The target, a bacterial restriction endonuclease, had the sequence: MLRIDTVLTNQELMDVFKCGNAGGMRRSKKTNSLVLIFDHTKHLYDDVWKGDTLHYTGMGAEGEQQLDFQQNKTLVESRTNGVKVHLFEVFEPKKYSYIGEVYLADEPYQEKQKDKNGLLRNVWIFPLKRK

The starting binder, an antibody Fv, had the sequence: VH: QVQLQQSGAELARPGASVKLSCKASGYTFTIYDTNWVKQRTGQGLEWIGEIIPVINLAYYNEKFKGKATLTADKSSSTAYMQLSSLTSEDSAVYFCTRSSEPGIGSGNYFAYWGQGTLVTVSA VL: QAVVTQESALTTSPGETVTLTCRSSTGAVTSYNYANWVQEKPDHLFTGLIGGASNRVPGVPARFSGSLIGDKAALTITGAQTEDEAIYFCALLIGEDLVFGGGTKLTVL

Predicted complex (target, then binder):
């Protein structure tokens, strides 16, 4: 089992979790897991720790986000679907620091954030806590 | 059936090195983590370290850093532990163990055990 | 130096319920310590019983259960059998290290 603060390359992360090579929310059916990336080096999403709770922005770079879209749905259902959710943070390019397993601690909510084109839109926010 | 077949007993001199093997069968070696455990005669258990075979990443008990080196060969489904600079304190039975579930978030470290390898260090 | 402490010995009888405990010098045992329970029989026959405090290894008899009770991890054998006479080790994840307790010798008379 990965220890907290273990640093992986992208390839090592893919090899351990059997997931894809890109994106902030990476599903793996082989390991029945969802890998979340909080990348501090990129500013497309306004992910933020508020105390012990990570407010994680869902998928959708442009326009209104949908709660039932792709891995947003996987995450909202994670309380009951048996999928284990793992968090990595990137503080330096190409270095993925393992934060641990997380869980959906509260109901997702909407807020307005700018999309990649600077246009204000509703996004879904997932409140996550470390297990 | 999950099986962990360990290499045979070792007789070594002080200052030598030995390399123990743990051959996995009955499961996909690269998706489970392997732990190594030491038991001296009449003593309890000591955790040595854990290897994540798919990326050859090891975690060590501080006591065993510099003593033990853990590696894995994916092509042969075999985990290895090398013990260096042997002393009489290294005389023990050494076990490899496997988790019960794939190596993410389960917390089941010691589900399945090899038969043990006796290492004897004597002048 | 984290120390994991277990009872050194316990005696029970066939059909009785017995509980073994596992405590940490660093504080209360929680789900984040991922308590593991392991059985040792002669000659060095080790069998994993419980991991993640309560998750039974496939094939382990249902009479073995794991839980967190107060500040400790616990292994409960409900309806002990003569073949349950063994040494039982717990292990806790403390920081990055797995730390074994000293083991409990269970006698079934």
């Amino acid at each position: 089992m990965l220890r907290i603060d273990t640093v992986l390359t992208n390839q090592e992360l893919m090899d351990v979790f059997k997931c894809g090579n890109a994106g902030g929310m990476r599903r793996s059916k082989k390991t029945n897991s969802l890998v979340l990336i909080f990348d501090h080096t990129k500013h497309l999403y306004d992910d933020v720790w508020k105390g012990d709770t990570l407010h994680y922005t869902g998928m959708g770079a442009e326009g209104e986000q949908q709660l039932d879209f792709q891995q947003n749905k996987t995450l909202v259902e994670s309380r009951t679907n048996g999928v284990k959710v793992h968090l990595f943070e990137v503080f330096e390019p190409k270095k993925y620091s393992y934060i641990g397993e997380v869980y959906l601690a509260d109901e997702p909510y909407q807020e307005k954030q700018k999309d990649k084109n600077g246009l204000l839109r509703n996004v879904w926010i997932f409140p996550l806590k470390r297990k | 059936q999950v099986q962990l077949q360990q290499s045979g007993a070792e007789l070594a001199r002080p200052g030598a090195s030995v390399k123990l093997s743990c051959k996995a069968s009955g499961y996909t070696f690269t998706i489970y983590d392997t732990n190594w455990v030491k038991q001296r005669t009449g003593q309890g258990l000591e955790w040595i370290g854990e290897i994540i075979p798919v990326i050859n990443l090891a975690y060590y008990n501080e006591k065993f850093k510099g003593k033990a080196t853990l590696t894995a060969d994916k092509s042969s489904s075999t985990a290895y532990m090398q013990l260096s600079s042997l002393t009489s304190e290294d005389s023990a039975v050494y076990f490899c163990t496997r988790s019960s579930e794939p190596g993410i978030g389960s917390g089941n470290y010691f589900a399945y055990w090899g038969q043990g390898t006796l290492v004897t260090v004597s002048a | 130096q984290a120390v994991v402490t277990q009872e050194s010995a316990l005696t029970t009888s066939p059909g009785e319920t017995v509980t073994l405990t596992c405590r940490s010098s660093t504080g209360a045992v929680t789900s984040y310590n991922y308590a593991n329970w392991v059985q040792e029989k002669p000659d060095h026959l080790f069998t994993g019983l419980i991991g993640g405090a309560s998750n039974r290894v496939p094939g382990v008899p249902a009479r073995f259960s794991g839980s967190l009770i107060g500040d400790k991890a616990a292994l409960t054998i409900t309806g002990a059998q003569t073949e349950d006479e063994a040494i039982y080790f717990c292990a806790l994840l403390i920081g990055e290290d797995l730390v074994f307790g000293g083991g409990t010798k269970l006698t079934v008379l």

The site centred on the target's N-terminal Met1, Leu2 and Arg3, flanked by helical residues Glu12 to Phe17 and the C-terminal Lys131. Antibody residues are marked HC (heavy chain) or LC (light chain) and numbered sequentially along each chain; unmarked residues are the target's. Nothing was measured in a laboratory: all structures were predicted, and each effect was judged from the computed interface.

The first mutant, HC L57T with LC E96D, was predicted to impair binding severely. HC Leu57 had grazed Leu2, Thr6 and Leu8, while the backbone of LC Glu96 had hydrogen-bonded to Arg3. Both side chains became shorter, but the mutant could not be placed reliably on the target, leaving the cause unresolved.

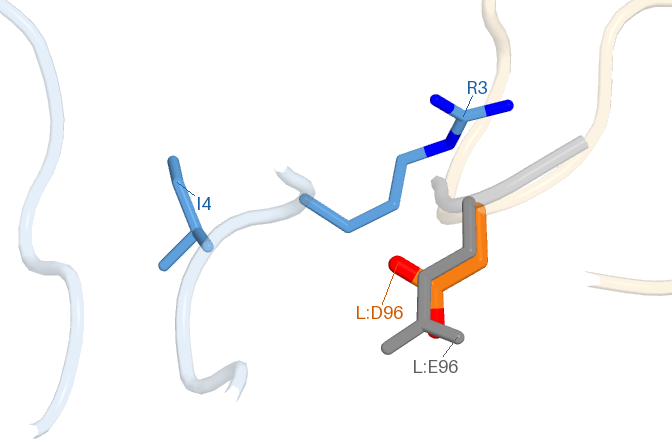
LC E96D is overlaid on the earlier design's pose near Arg3 and Ile4, with the old side chain gray, the new one orange and target residues blue. Each close-up shows one of several predicted models, with close polar atoms joined by dashes; only those that persist from model to model count as bonds in the text.

HC I55F with LC A53T was also predicted to impair binding severely. HC Ile55 in CDR-H2 had rested against Glu12 and Val16, whereas LC Ala53 had no persistent contact. No dependable pose emerged, although a phenyl ring may have fitted poorly against the helix.

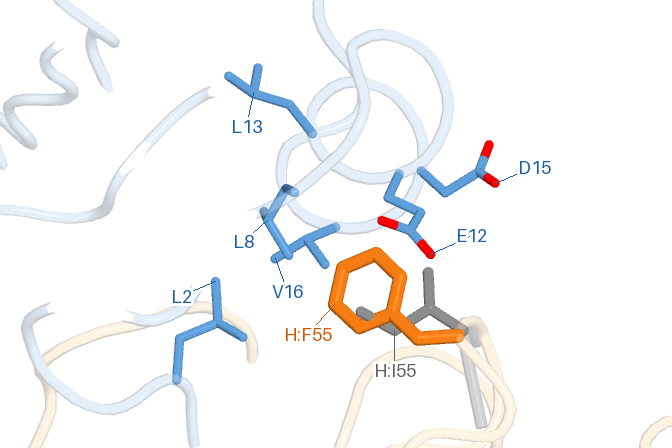
HC I55F is shown with Leu2, Leu8 and helical residues including Glu12 and Val16.

HC G107Y was predicted to leave binding about the same and was not kept. Where glycine had brushed Met1, the CDR-H3 tyrosine packed against it and hydrogen-bonded to the target's Glu101, and HC Ile104 gained packing on His86. These added contacts brought no evident benefit.

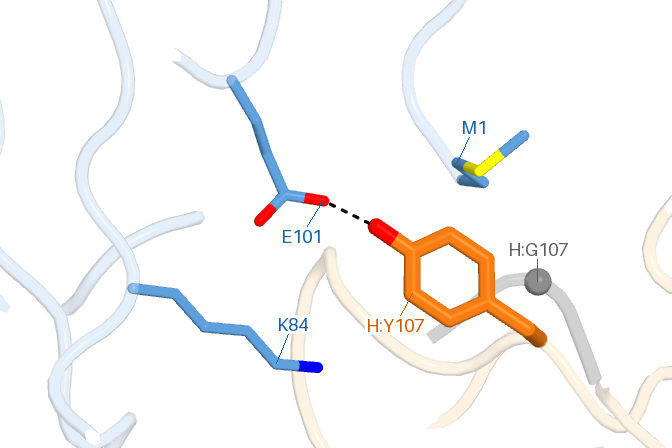
HC G107Y is shown with the target's Met1, Lys84 and Glu101.

LC E96S was predicted to improve binding and became the working design. The CDR-L3 serine retained the backbone hydrogen bond to Arg3 and also packed against that residue. Glutamate had formed no salt bridge there, so a small neutral side chain plausibly accommodated the arginine better at little cost.

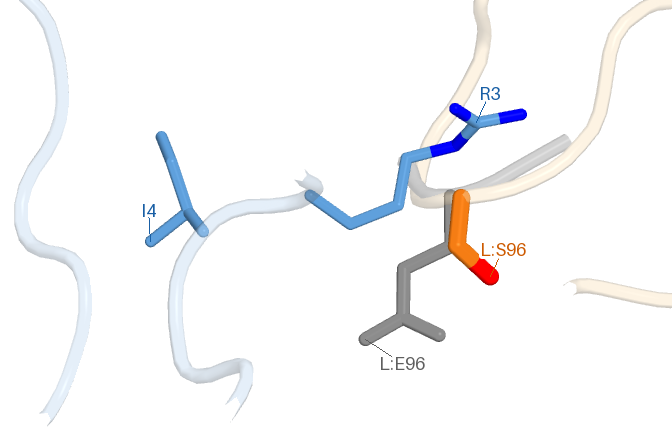
LC E96S is shown beside Arg3 and Ile4.

Predicted binding was essentially unchanged by HC E101D, which was set aside. The CDR-H3 glutamate had only just reached Lys84, and the shorter aspartate made no lasting contact, suggesting that this touch contributed little.

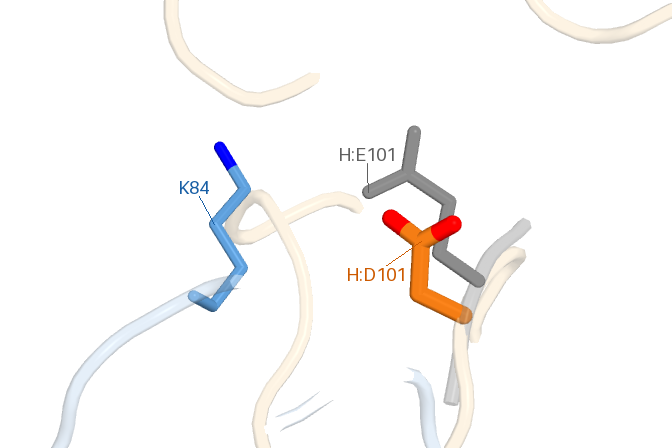
HC E101D is shown near Lys84.

HC D33K/E101Y was predicted to impair binding greatly. HC Asp33 in CDR-H1 had hydrogen-bonded to the Met1 backbone, while HC Glu101 had merely skimmed Lys84. Lysine cannot replace a carboxylate as a hydrogen-bond acceptor and might be repelled by the target's amino terminus. This remained an inference, since the pose was uncertain and neither edit was tested alone.

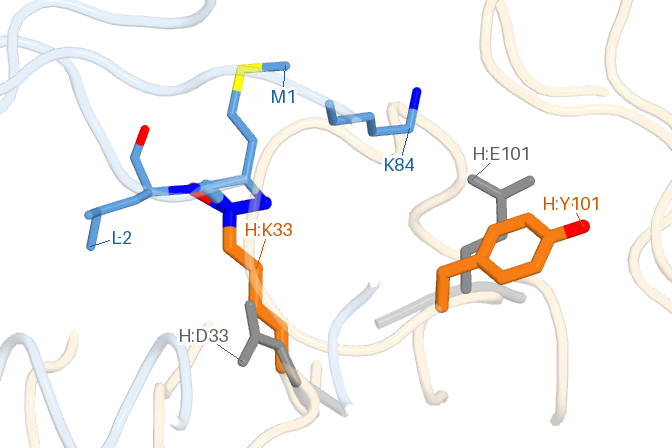
HC D33K/E101Y is shown with Met1, Leu2 and Lys84.

HC Y109F with LC Y32R was predicted to improve binding, and both edits entered the working design. HC Phe109 still packed on Met1, so that contact did not need the hydroxyl. LC Arg32 in CDR-L1 kept the tyrosine's packing and hydrogen bond at Lys131 but lost its bond to the Arg130 backbone. A positive charge may suit the target's terminal carboxylate, but the contacts did not explain the gain or assign it to either edit.

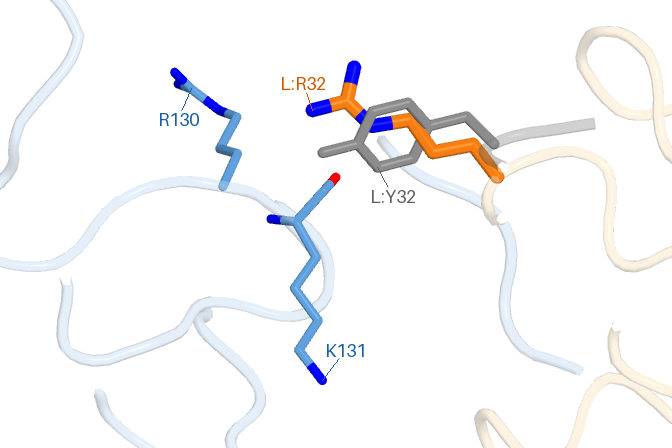
LC Y32R is shown beside Arg130 and Lys131.

The mutant HC I31D/S99G/I104V/N108F was predicted to improve binding, and all four edits were carried forward. In the working design, HC Ile104 had packed against Leu2, Val16, Phe17 and His86; the smaller valine lay against Thr31 instead. HC Pro102 gained a backbone-to-backbone hydrogen bond with Leu2 and packing on Val16, and the HC Gly103 backbone bonded to His86.

HC residue 31 stayed in marginal contact with Lys18, and HC residues 99 and 108 had no steady contact before or after. CDR-H3 appeared to have resettled with its main chain engaging the target, though no single edit could be credited.

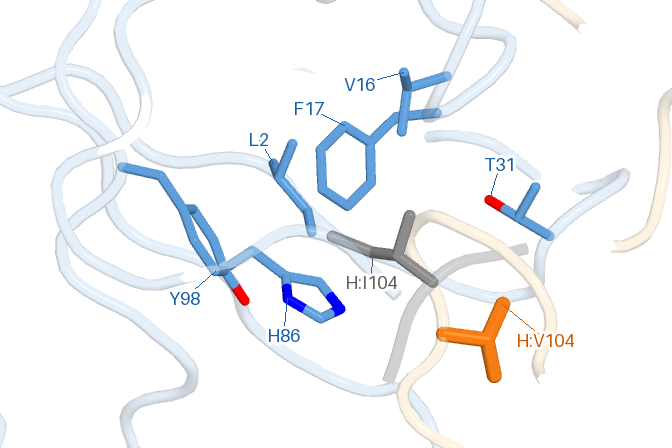
HC I104V is shown among Leu2, Val16, Phe17, Thr31 and His86.

HC A58T had little predicted effect on binding and was not retained. Neither side chain engaged the target from this CDR-H2 position, and the loss of packing between HC Val54 and Val16 seemed tolerated.

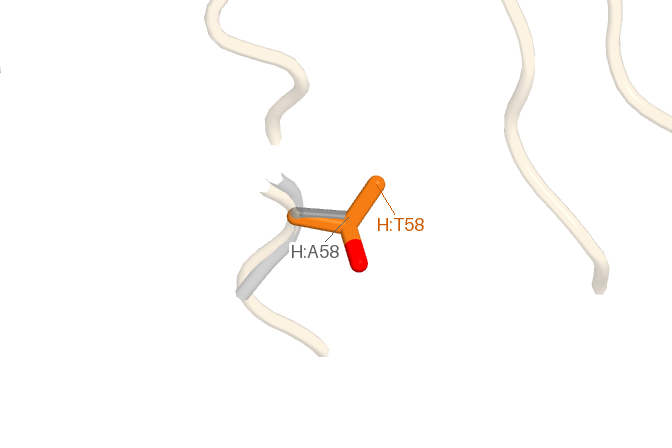
HC A58T is shown with no target residue close enough to draw.

Combining HC D31F/I55L/F109I with LC L93S was predicted to impair binding severely. HC Phe31 packed on Lys18, and HC Leu55 added Leu8 to its helix contacts. However, HC Ile109 only grazed Met1, where the aromatic ring had packed, and LC Ser93 lost a light contact with Arg3. A looser hold on the N-terminus may have outweighed the new packing, although the four edits were not separated.

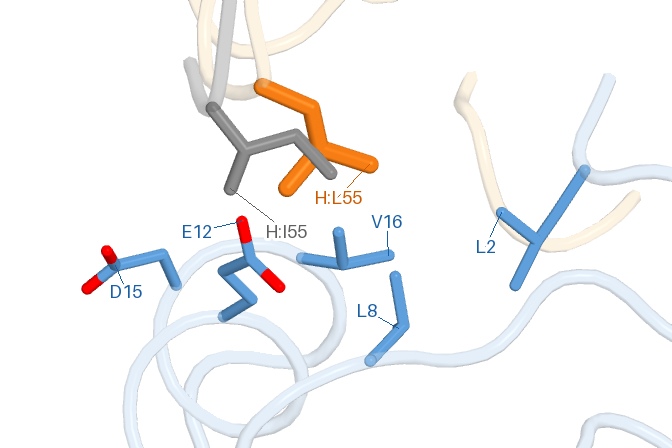
HC I55L is shown with Leu2, Leu8, Glu12, Asp15 and Val16.

HC S106D with LC A53T was predicted to leave binding much as it was, and neither edit was kept. HC Asp106 lightly touched Lys84, which serine had not engaged, and LC residue 53 stayed out of contact. LC Tyr34 gained a hydrogen bond to the target's Glu101, while Leu2 lost its packing with HC Ile52 and its bond to HC Pro102. These changes may have offset each other.

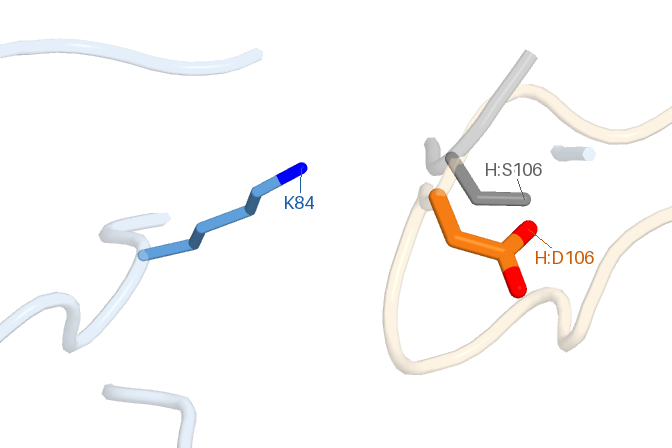
HC S106D from the double mutant is shown near Lys84.

On its own, HC S106D was likewise predicted to be neutral for binding and was dropped. The aspartate again brushed Lys84, but the opposite charges formed no salt bridge.

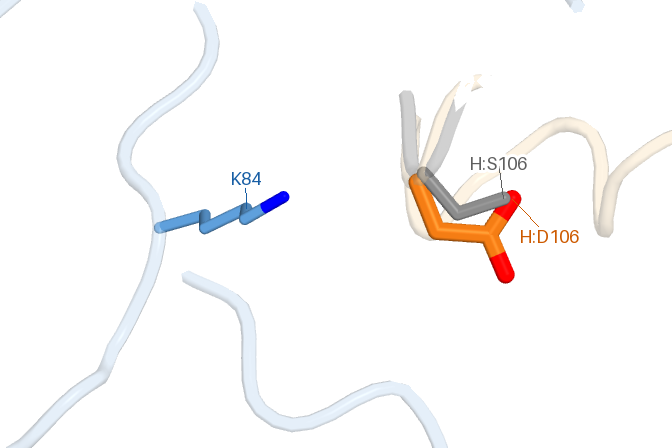
The single edit HC S106D is shown near Lys84.

HC L57I with LC R32K/Y34N/L93E was predicted to impair binding. HC Ile57 preserved faint contacts with Thr6 and Leu8. LC Lys32 lost the arginine's hydrogen bond and packing at Lys131, and LC Asn34 lost the tyrosine's packing on Met1. LC Glu93 no longer reached Arg3, and LC Ser96 stopped packing on it. Together, these light-chain losses at both target termini probably accounted for the decline.

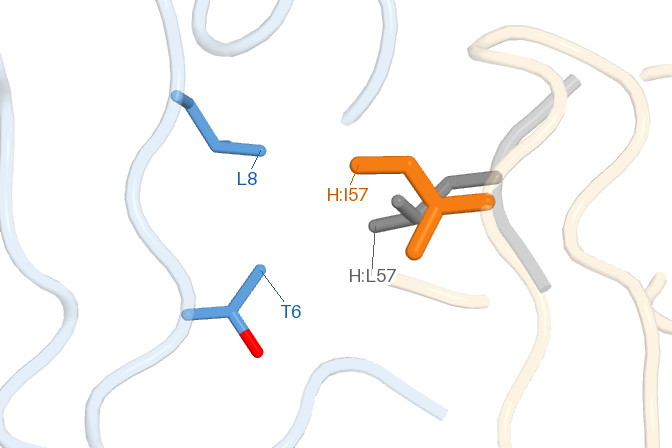
HC L57I is shown beside Thr6 and Leu8.

HC D31Y/V54N was also predicted to impair binding. HC Val54 had packed on Asp15 and Val16, whereas asparagine hydrogen-bonded to the Asp15 backbone, and HC Pro102 lost its Val16 packing too. HC Tyr31 gained packing on Lys18, as did HC Tyr59 on Leu2. Those gains may not have made up for the lost nonpolar cover over Val16, though either edit could have been responsible.

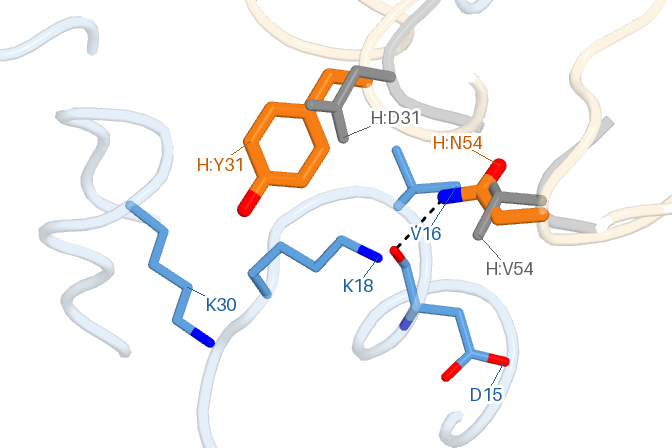
HC D31Y/V54N is shown with Asp15, Val16, Lys18 and Lys30.

LC A53T alone made no appreciable difference to predicted binding and was not adopted. Neither residue contacted the target steadily from CDR-L2. This pointed to HC I55F as the likelier cause of the earlier severe loss, albeit in a different background.

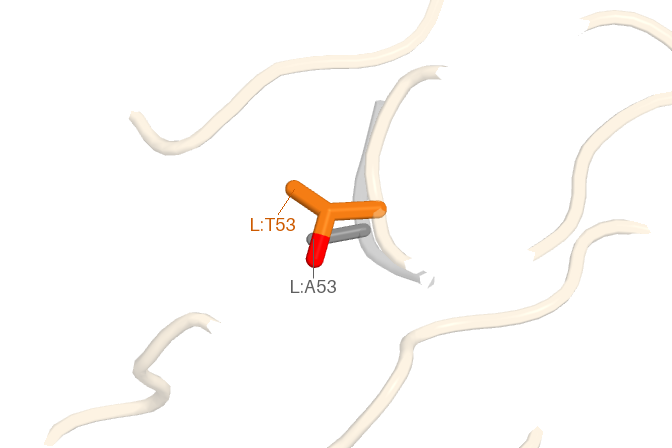
LC A53T is shown without target residues, none being nearby.

The best design carried HC I31D/S99G/I104V/N108F/Y109F and LC Y32R/E96S. It had a confidently modelled interface and was predicted to bind far better than the starting antibody.

Its sequence was: VH: QVQLQQSGAELARPGASVKLSCKASGYTFTDYDTNWVKQRTGQGLEWIGEIIPVINLAYYNEKFKGKATLTADKSSSTAYMQLSSLTSEDSAVYFCTRGSEPGVGSGFFFAYWGQGTLVTVSA VL: QAVVTQESALTTSPGETVTLTCRSSTGAVTSRNYANWVQEKPDHLFTGLIGGASNRVPGVPARFSGSLIGDKAALTITGAQTEDEAIYFCALLIGSDLVFGGGTKLTVL

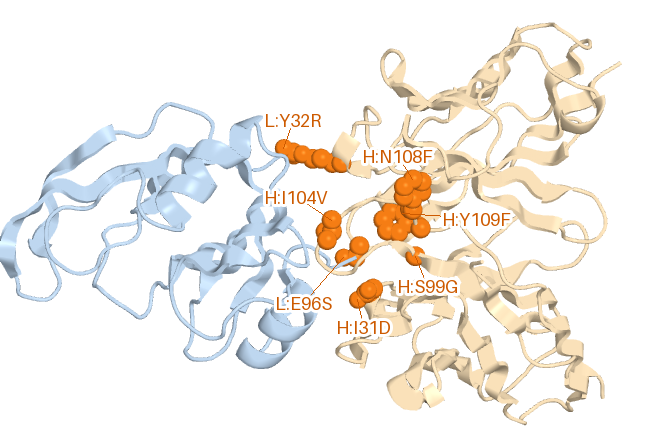
The final complex is shown with the target pale blue, the binder pale orange and side chains differing from the start as orange spheres.

Overall, the predictions favored a binder that enclosed the target's N-terminus. Acidic HC Asp33 and HC Glu50 bonded to the Met1 backbone, and aromatic HC Phe109 and LC Tyr34 packed on Met1. HC Ile52 covered Leu2, while Arg3 was held by a salt bridge from HC Glu50, by HC Tyr59 and by the small, neutral LC Ser96. Around this core, they favored branched aliphatic side chains at HC Val54 and HC Ile55 against the helix, LC Arg32 at Lys131, and a CDR-H3 that set HC Val104 on Thr31 and offered its backbone to Leu2 and His86.

On the evidence of combined edits only, the predictions argued against lysine at HC 33, a polar residue at HC 54, a bulky ring at HC 55 and removal of the aromatic rings around Met1. Extra peripheral contacts with Lys18, Lys84 or the target's Glu101 never came with an improvement in predicted binding.